The target is a small secreted protein from Dothideomycetes fungi: MHLSISAFAVLSLSSLITAQTCDTSNNTLYLTAPALVTTPQNTSTIQCWRLRNPFLISTTAGITGSRALNLGNVTDLSYVVQPPRFEGGLHNAPVPQIVQLLAGLAHITLPQDPSRELWLYGGKGGLLFAADLTGEGHVTTYPSDQETVTITAPFEGGVIPEYEVINEGPCTGRQTFV

The starting design is a 71-residue minibinder: MEAFLKKLLEKYGFENFSELAEAFQSGDNPELEKDFIDYFKNHISIGDYSDEEILEILKKQFPSFFRDYLN

The site centers on the target's Trp119, on a strand, and Tyr121, in the adjoining loop. The binder's third helix and the loop after it form backbone hydrogen bonds with Trp119, while its fourth helix reaches the target's Leu105, Pro143 and Asp145. Every structure and binding effect described here is computed, not measured. Each round mutates the baseline, the best design so far.

## Round 1

What do Ala3Leu, Ile44Ala, Gly47Gln and Ser64Ala do together? Binder Ala3 has no lasting target contact. In the loop, Ile44 rests on target Trp119 and Gly47 grazes target Gly173, while Ser64 in helix 4 hydrogen-bonds to the backbone of target Pro143.

Prediction: The modelled interface improves, and this becomes the baseline. Ala44 and Ala64 still touch their partners, though the bond to Pro143 goes. Gln47 brushes target Gln175, Phe177 and Val178, and binder Tyr39 gains a hydrogen bond to Trp119. No single mutation can take the credit.

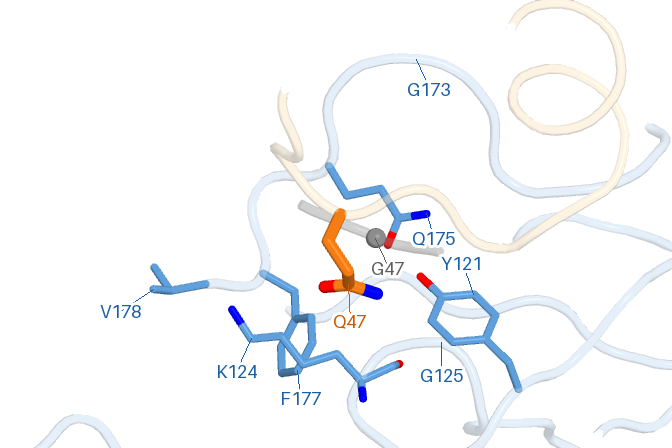
Gly47Gln, with the old residue gray, the new one orange, and target residues including Gln175 and Phe177 blue. Throughout, dashed lines are the polar contacts of just the one model drawn; the discussion ignores those that don't recur across predictions.

## Round 2

How does helix 3 take Tyr39His, Lys41Leu and Asn42Trp? Tyr39 lies against target Glu117 and Trp119 and hydrogen-bonds to both, while the other two skim the target loop around Thr172.

Prediction: The variant scores far below the baseline and is dropped. It cannot be placed reliably on the target. Losing the tyrosine's bonds is a plausible cause, though the other mutations may contribute.

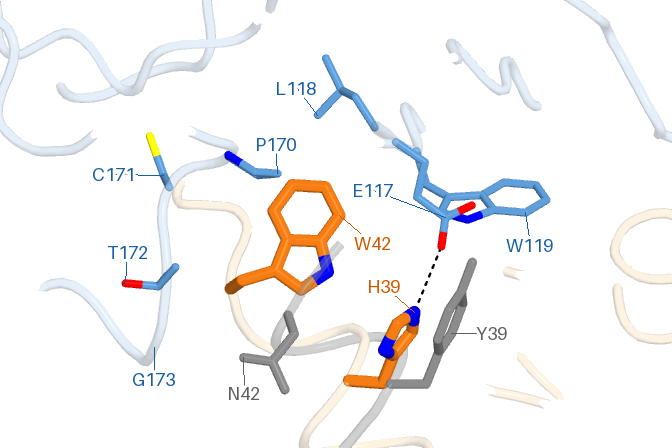
Tyr39His and Asn42Trp, with target Glu117, Trp119, Pro170 and Thr172.

## Round 3

What about Ala44Pro and Pro63Tyr? Ala44 sits against target Trp119, and Pro63 in helix 4 just reaches target Asp145.

Prediction: The pair is computed to be strongly unfavorable, so the baseline stands. No dependable bound structure emerges. Since proline restricts the backbone, adding one and removing another may distort the binding face.

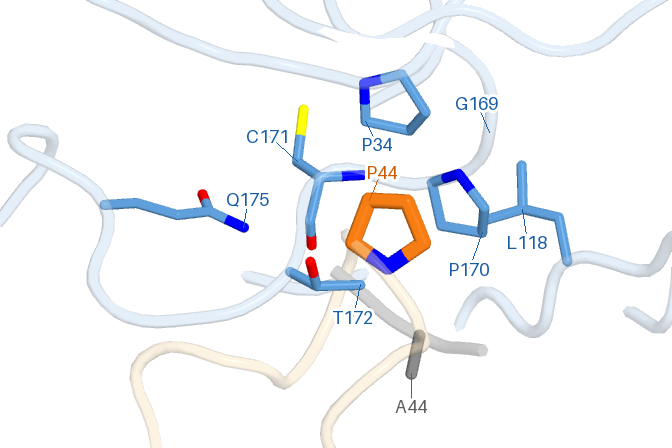
Ala44Pro, overlaid on the earlier pose, near target Pro34, Leu118 and Cys171.

## Round 4

What follows from Ile46Val in the loop and Asp68Phe in helix 4? Neither original residue holds a consistent contact with the target.

Prediction: This design is expected to be a stronger binder, and both mutations carry forward. Val46 meets target Tyr121, and Phe68 lies across target Glu87, Thr141 and Pro143. Both probably bury more surface, and removing a negative charge near Glu87 may also help.

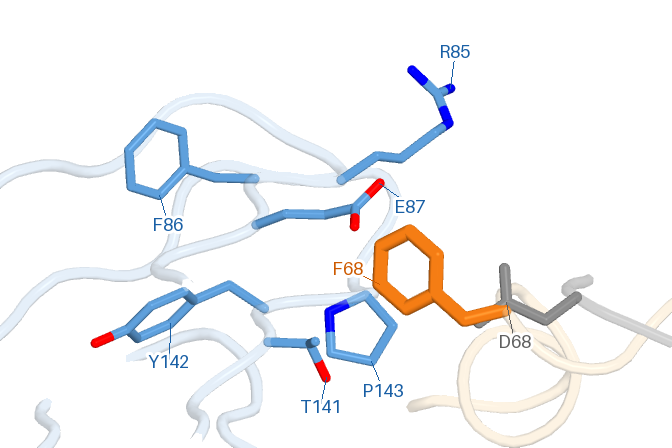
Asp68Phe beside target Glu87, Thr141 and Pro143.

## Round 5

How do Gln61Met, Phe65Trp and Phe68Tyr fare in helix 4? Gln61 touches target Leu105 and hydrogen-bonds to target Ser144. Phe65 contacts target Leu105 and Trp119, and Phe68 covers the patch around target Thr141.

Prediction: The modelled interface deteriorates, and the set is discarded. Tyr68 adds a hydrogen bond to target Glu87, and Met61 touches Leu105 and Trp119. However, the Ser144 bond disappears and Trp65 loses Leu105, which may outweigh those gains.

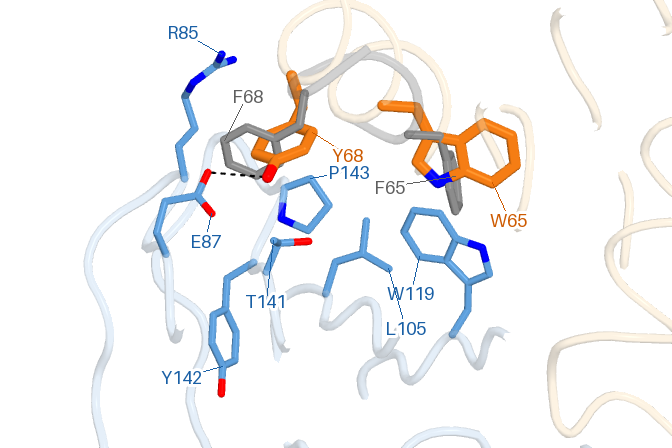
Phe68Tyr and Phe65Trp, with target Glu87, Leu105, Trp119 and Pro143.

## Round 6

What happens with Lys41Asn, His43Val and Tyr49Glu? Lys41 grazes target Cys171 and Thr172. His43 touches target Glu117 and pairs backbones with Trp119, while the loop's Tyr49 leans on target Lys124.

Prediction: The combination is predicted to be harmful and is not kept. Val43 preserves the backbone bond, and Asn41 stays peripheral. Glu49 hydrogen-bonds to target Tyr121, but binder Ser45 and Val46 lose their hold on that residue, suggesting a costly loop rearrangement.

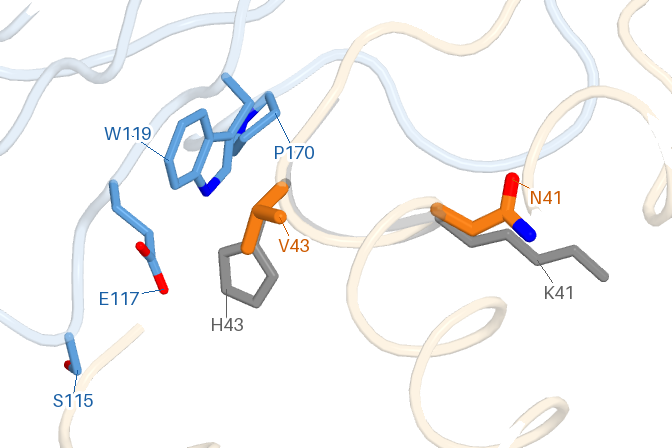
His43Val and Lys41Asn, with target Glu117, Trp119 and Pro170.

## Round 7

What is the effect of Asn42Gly with Gln61Thr? Asn42 lightly touches target Pro170 and Thr172, and Gln61 spans target Leu105 and Ser144.

Prediction: A much weaker binder is expected, and the baseline holds. Gly42 keeps the same faint contacts. Thr61 retains Leu105 but seems too short to bond with Ser144, and glycine may loosen helix 3. The contacts alone hardly explain so large a drop.

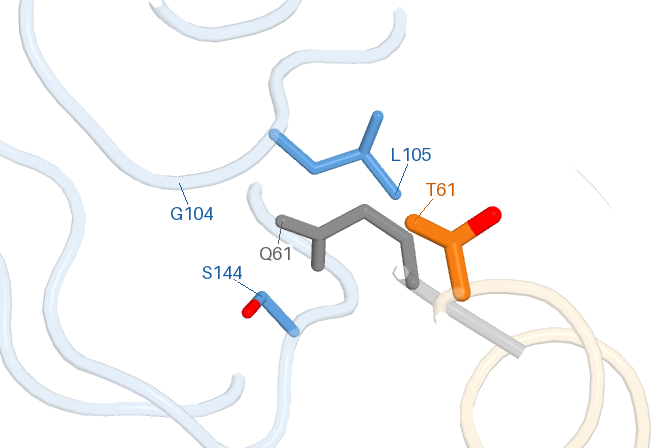
Gln61Thr near target Leu105 and Ser144.

## Round 8

Does Arg67Lys, which preserves the charge, change anything? In helix 4, Arg67 forms a salt bridge with target Asp145, hydrogen-bonds to the backbone of target Pro143, and lies against the like-charged target Arg85.

Prediction: Lysine scores below the baseline, so arginine stays. Lys67 only brushes Arg85 and Asp145, with neither the bridge nor the hydrogen bond. Arginine's reach and branched hydrogen-bonding head apparently supply something that charge alone does not.

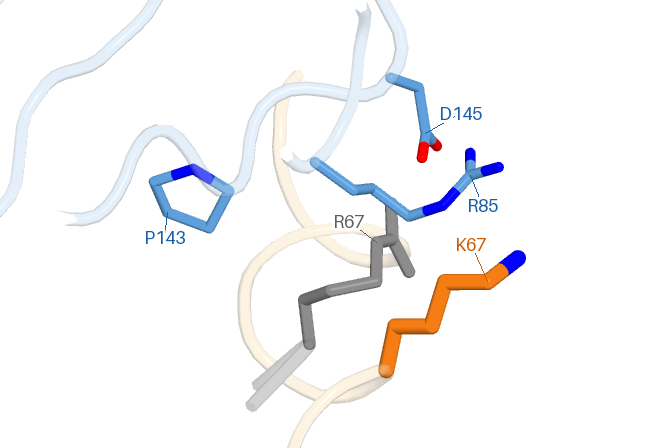
Arg67Lys among target Arg85, Pro143 and Asp145.

## Round 9

Where do Ala64Gly and Phe65His lead? Ala64 rests on target Pro143, and Phe65 on target Leu105 and Trp119.

Prediction: They are computed to be unfavorable and are left behind. Gly64 and His65 make backbone hydrogen bonds to target Asp145 and Pro143, respectively, and His65 keeps Trp119 but loses Leu105. Poorer hydrophobic contact, or a helix weakened by glycine, could be responsible.

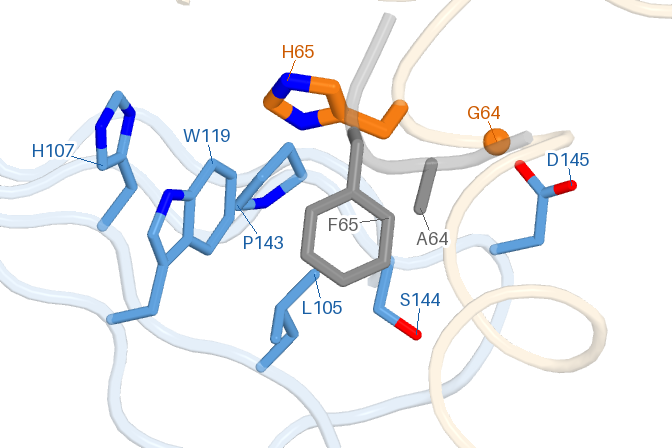
Phe65His and Ala64Gly, with target Leu105, Trp119, Pro143 and Asp145.

## Round 10

How does the loop respond to Val46Met? Val46 sits against target Tyr121.

Prediction: The mutation is predicted to be harmful, and valine remains. Met46 still touches Tyr121, but binder Phe40 and Ile57 no longer do. The longer side chain may crowd its neighbors off the ring.

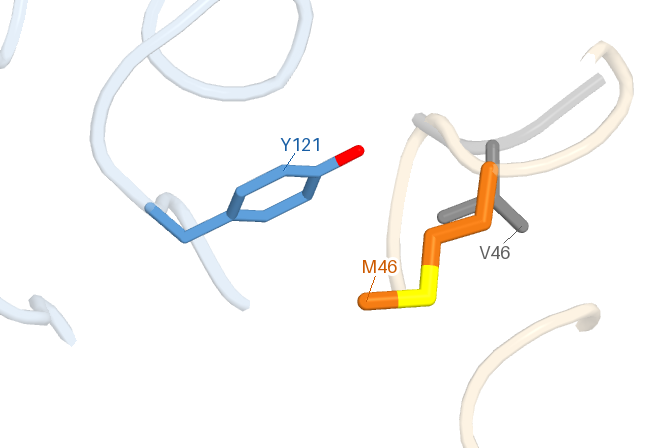
Val46Met next to target Tyr121.

## Round 11

What comes of Gln47Glu and Phe65Asn? Gln47 now nestles into a target loop, hydrogen-bonding with its Cys171 and Arg174. Phe65 covers target Leu105 and Trp119.

Prediction: The design is expected to bind more weakly and is set aside. Glu47 only skims that loop, Asn65 has no lasting contact, and binder Arg67 loses its salt bridge. A small polar residue probably suits the hydrophobic patch poorly, though either mutation could be at fault.

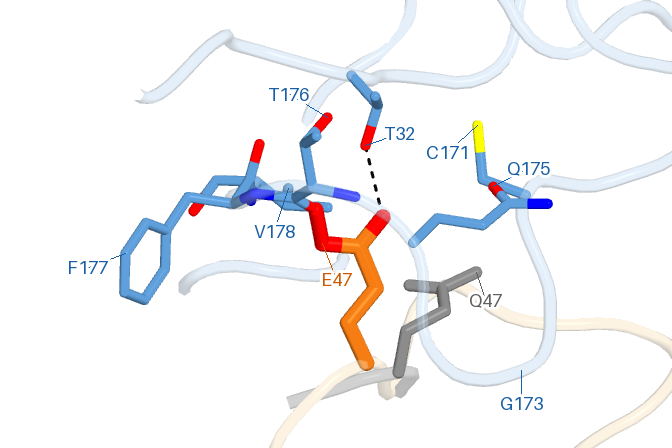
Gln47Glu, with target Cys171, Gly173 and Gln175.

## Round 12

What does the charge reversal Lys41Glu do? Lys41 makes only glancing contact with target Cys171 and Thr172.

Prediction: The variant scores above the baseline and replaces it. Glu41 forms a salt bridge with target Arg174 and a backbone hydrogen bond with target Gly173, while binder Tyr49 also bonds to Arg174. Complementary charge is the likely reason.

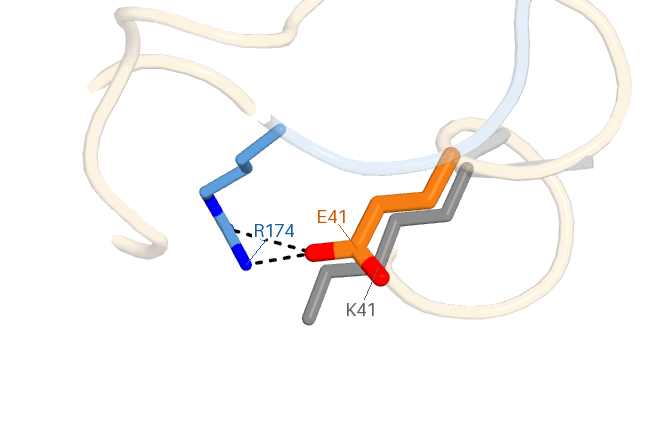
Lys41Glu beside target Arg174.

## Round 13

How do Phe40Trp in helix 3 and Ile57Leu in helix 4 play out? Both original residues touch target Tyr121.

Prediction: The pair is computed to be favorable and joins the baseline. Both keep Tyr121, and Trp40 also reaches target Trp119, so its larger ring may fill the space between them better. Elsewhere, binder Arg67 moves clear of target Arg85, possibly easing repulsion.

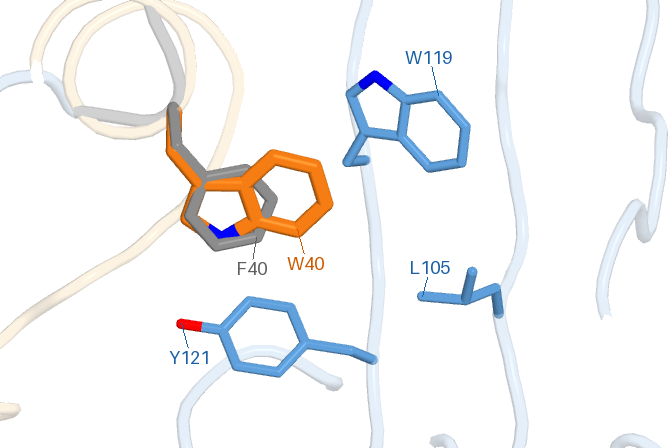
Phe40Trp, with target Leu105, Trp119 and Tyr121.

## Round 14

What about Leu3Phe, Asp48Gly and Phe65Leu? Leu3 in helix 1 has no regular target partner, the loop's Asp48 forms a salt bridge with target Lys124, and Phe65 contacts target Leu105 and Trp119.

Prediction: The set is predicted to be helpful and is adopted. Gly48 trades the salt bridge for a backbone hydrogen bond with target Gln175, perhaps thanks to glycine's flexibility. Leu65 keeps its hydrophobic partners and adds target Pro143, while Phe3 stays off the interface. Their contributions cannot be separated.

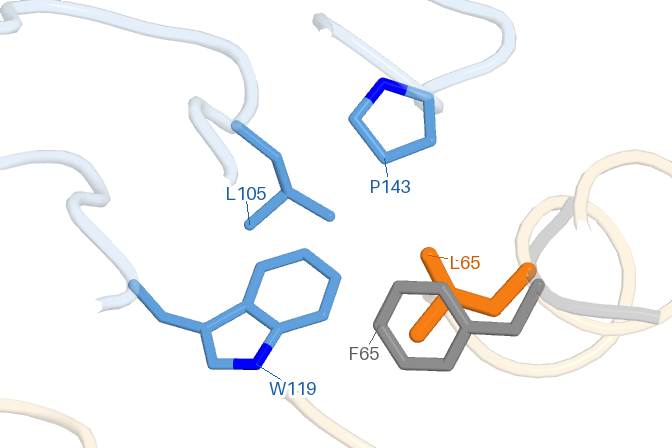
Phe65Leu among target Leu105, Trp119 and Pro143.

## Round 15

What results from Ile37Ser in helix 3 with Asp51Glu, Ile54Gly and Ala64Arg in helix 4? Both isoleucines graze target Arg174, Asp51 forms a salt bridge with it, and Ala64 sits against target Ser144 and Asp145.

Prediction: The modelled interface deteriorates sharply, and the baseline is unchanged. The variant has no trustworthy placement on the target. Arginine may not fit at position 64, and removing the isoleucines may destabilize the fold.

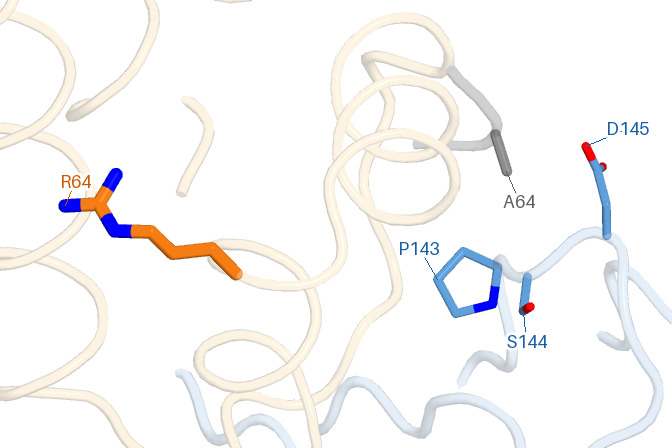
Ala64Arg, overlaid on the earlier pose, near target Pro143, Ser144 and Asp145.

## What this target wants

The best design comes from round 14 and is predicted to bind far better than the start: MEFFLKKLLEKYGFENFSELAEAFQSGDNPELEKDFIDYWENHASVQGYSDEEILELLKKQFPALFRFYLN

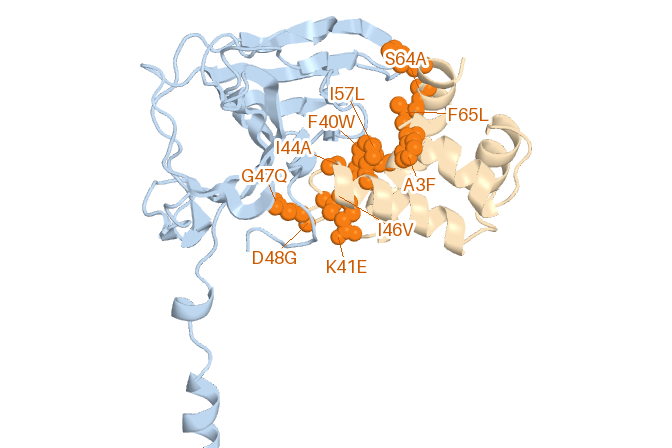
The final complex, with the target pale blue, the binder pale orange, and side chains that differ from the start as orange spheres.

The predictions favor a hydrophobic cover over the target's Leu105, Trp119 and Tyr121, supplied by binder Trp40, Leu57 and Leu65, with Phe68 extending it over target Pro143. Hydrogen bonds surround it, from the side chains of binder Tyr39, Gln47, Tyr49, Gln61 and Tyr69 and the backbones of His43, Ser45 and Gly48.

Single mutations give the clearest preferences on the binder: arginine over lysine at 67, facing target Asp145; compact valine over methionine at 46; and glutamate over lysine at 41. An acidic partner seems to suit target Arg174, although binder Asp51 fills that role in the final model.

The other warnings come from grouped mutations and are less certain. The predictions favor keeping alanine at binder positions 44 and 64, retaining Tyr39 and Gln61, and avoiding polar or oversized residues at 65 and new glycines within the helices.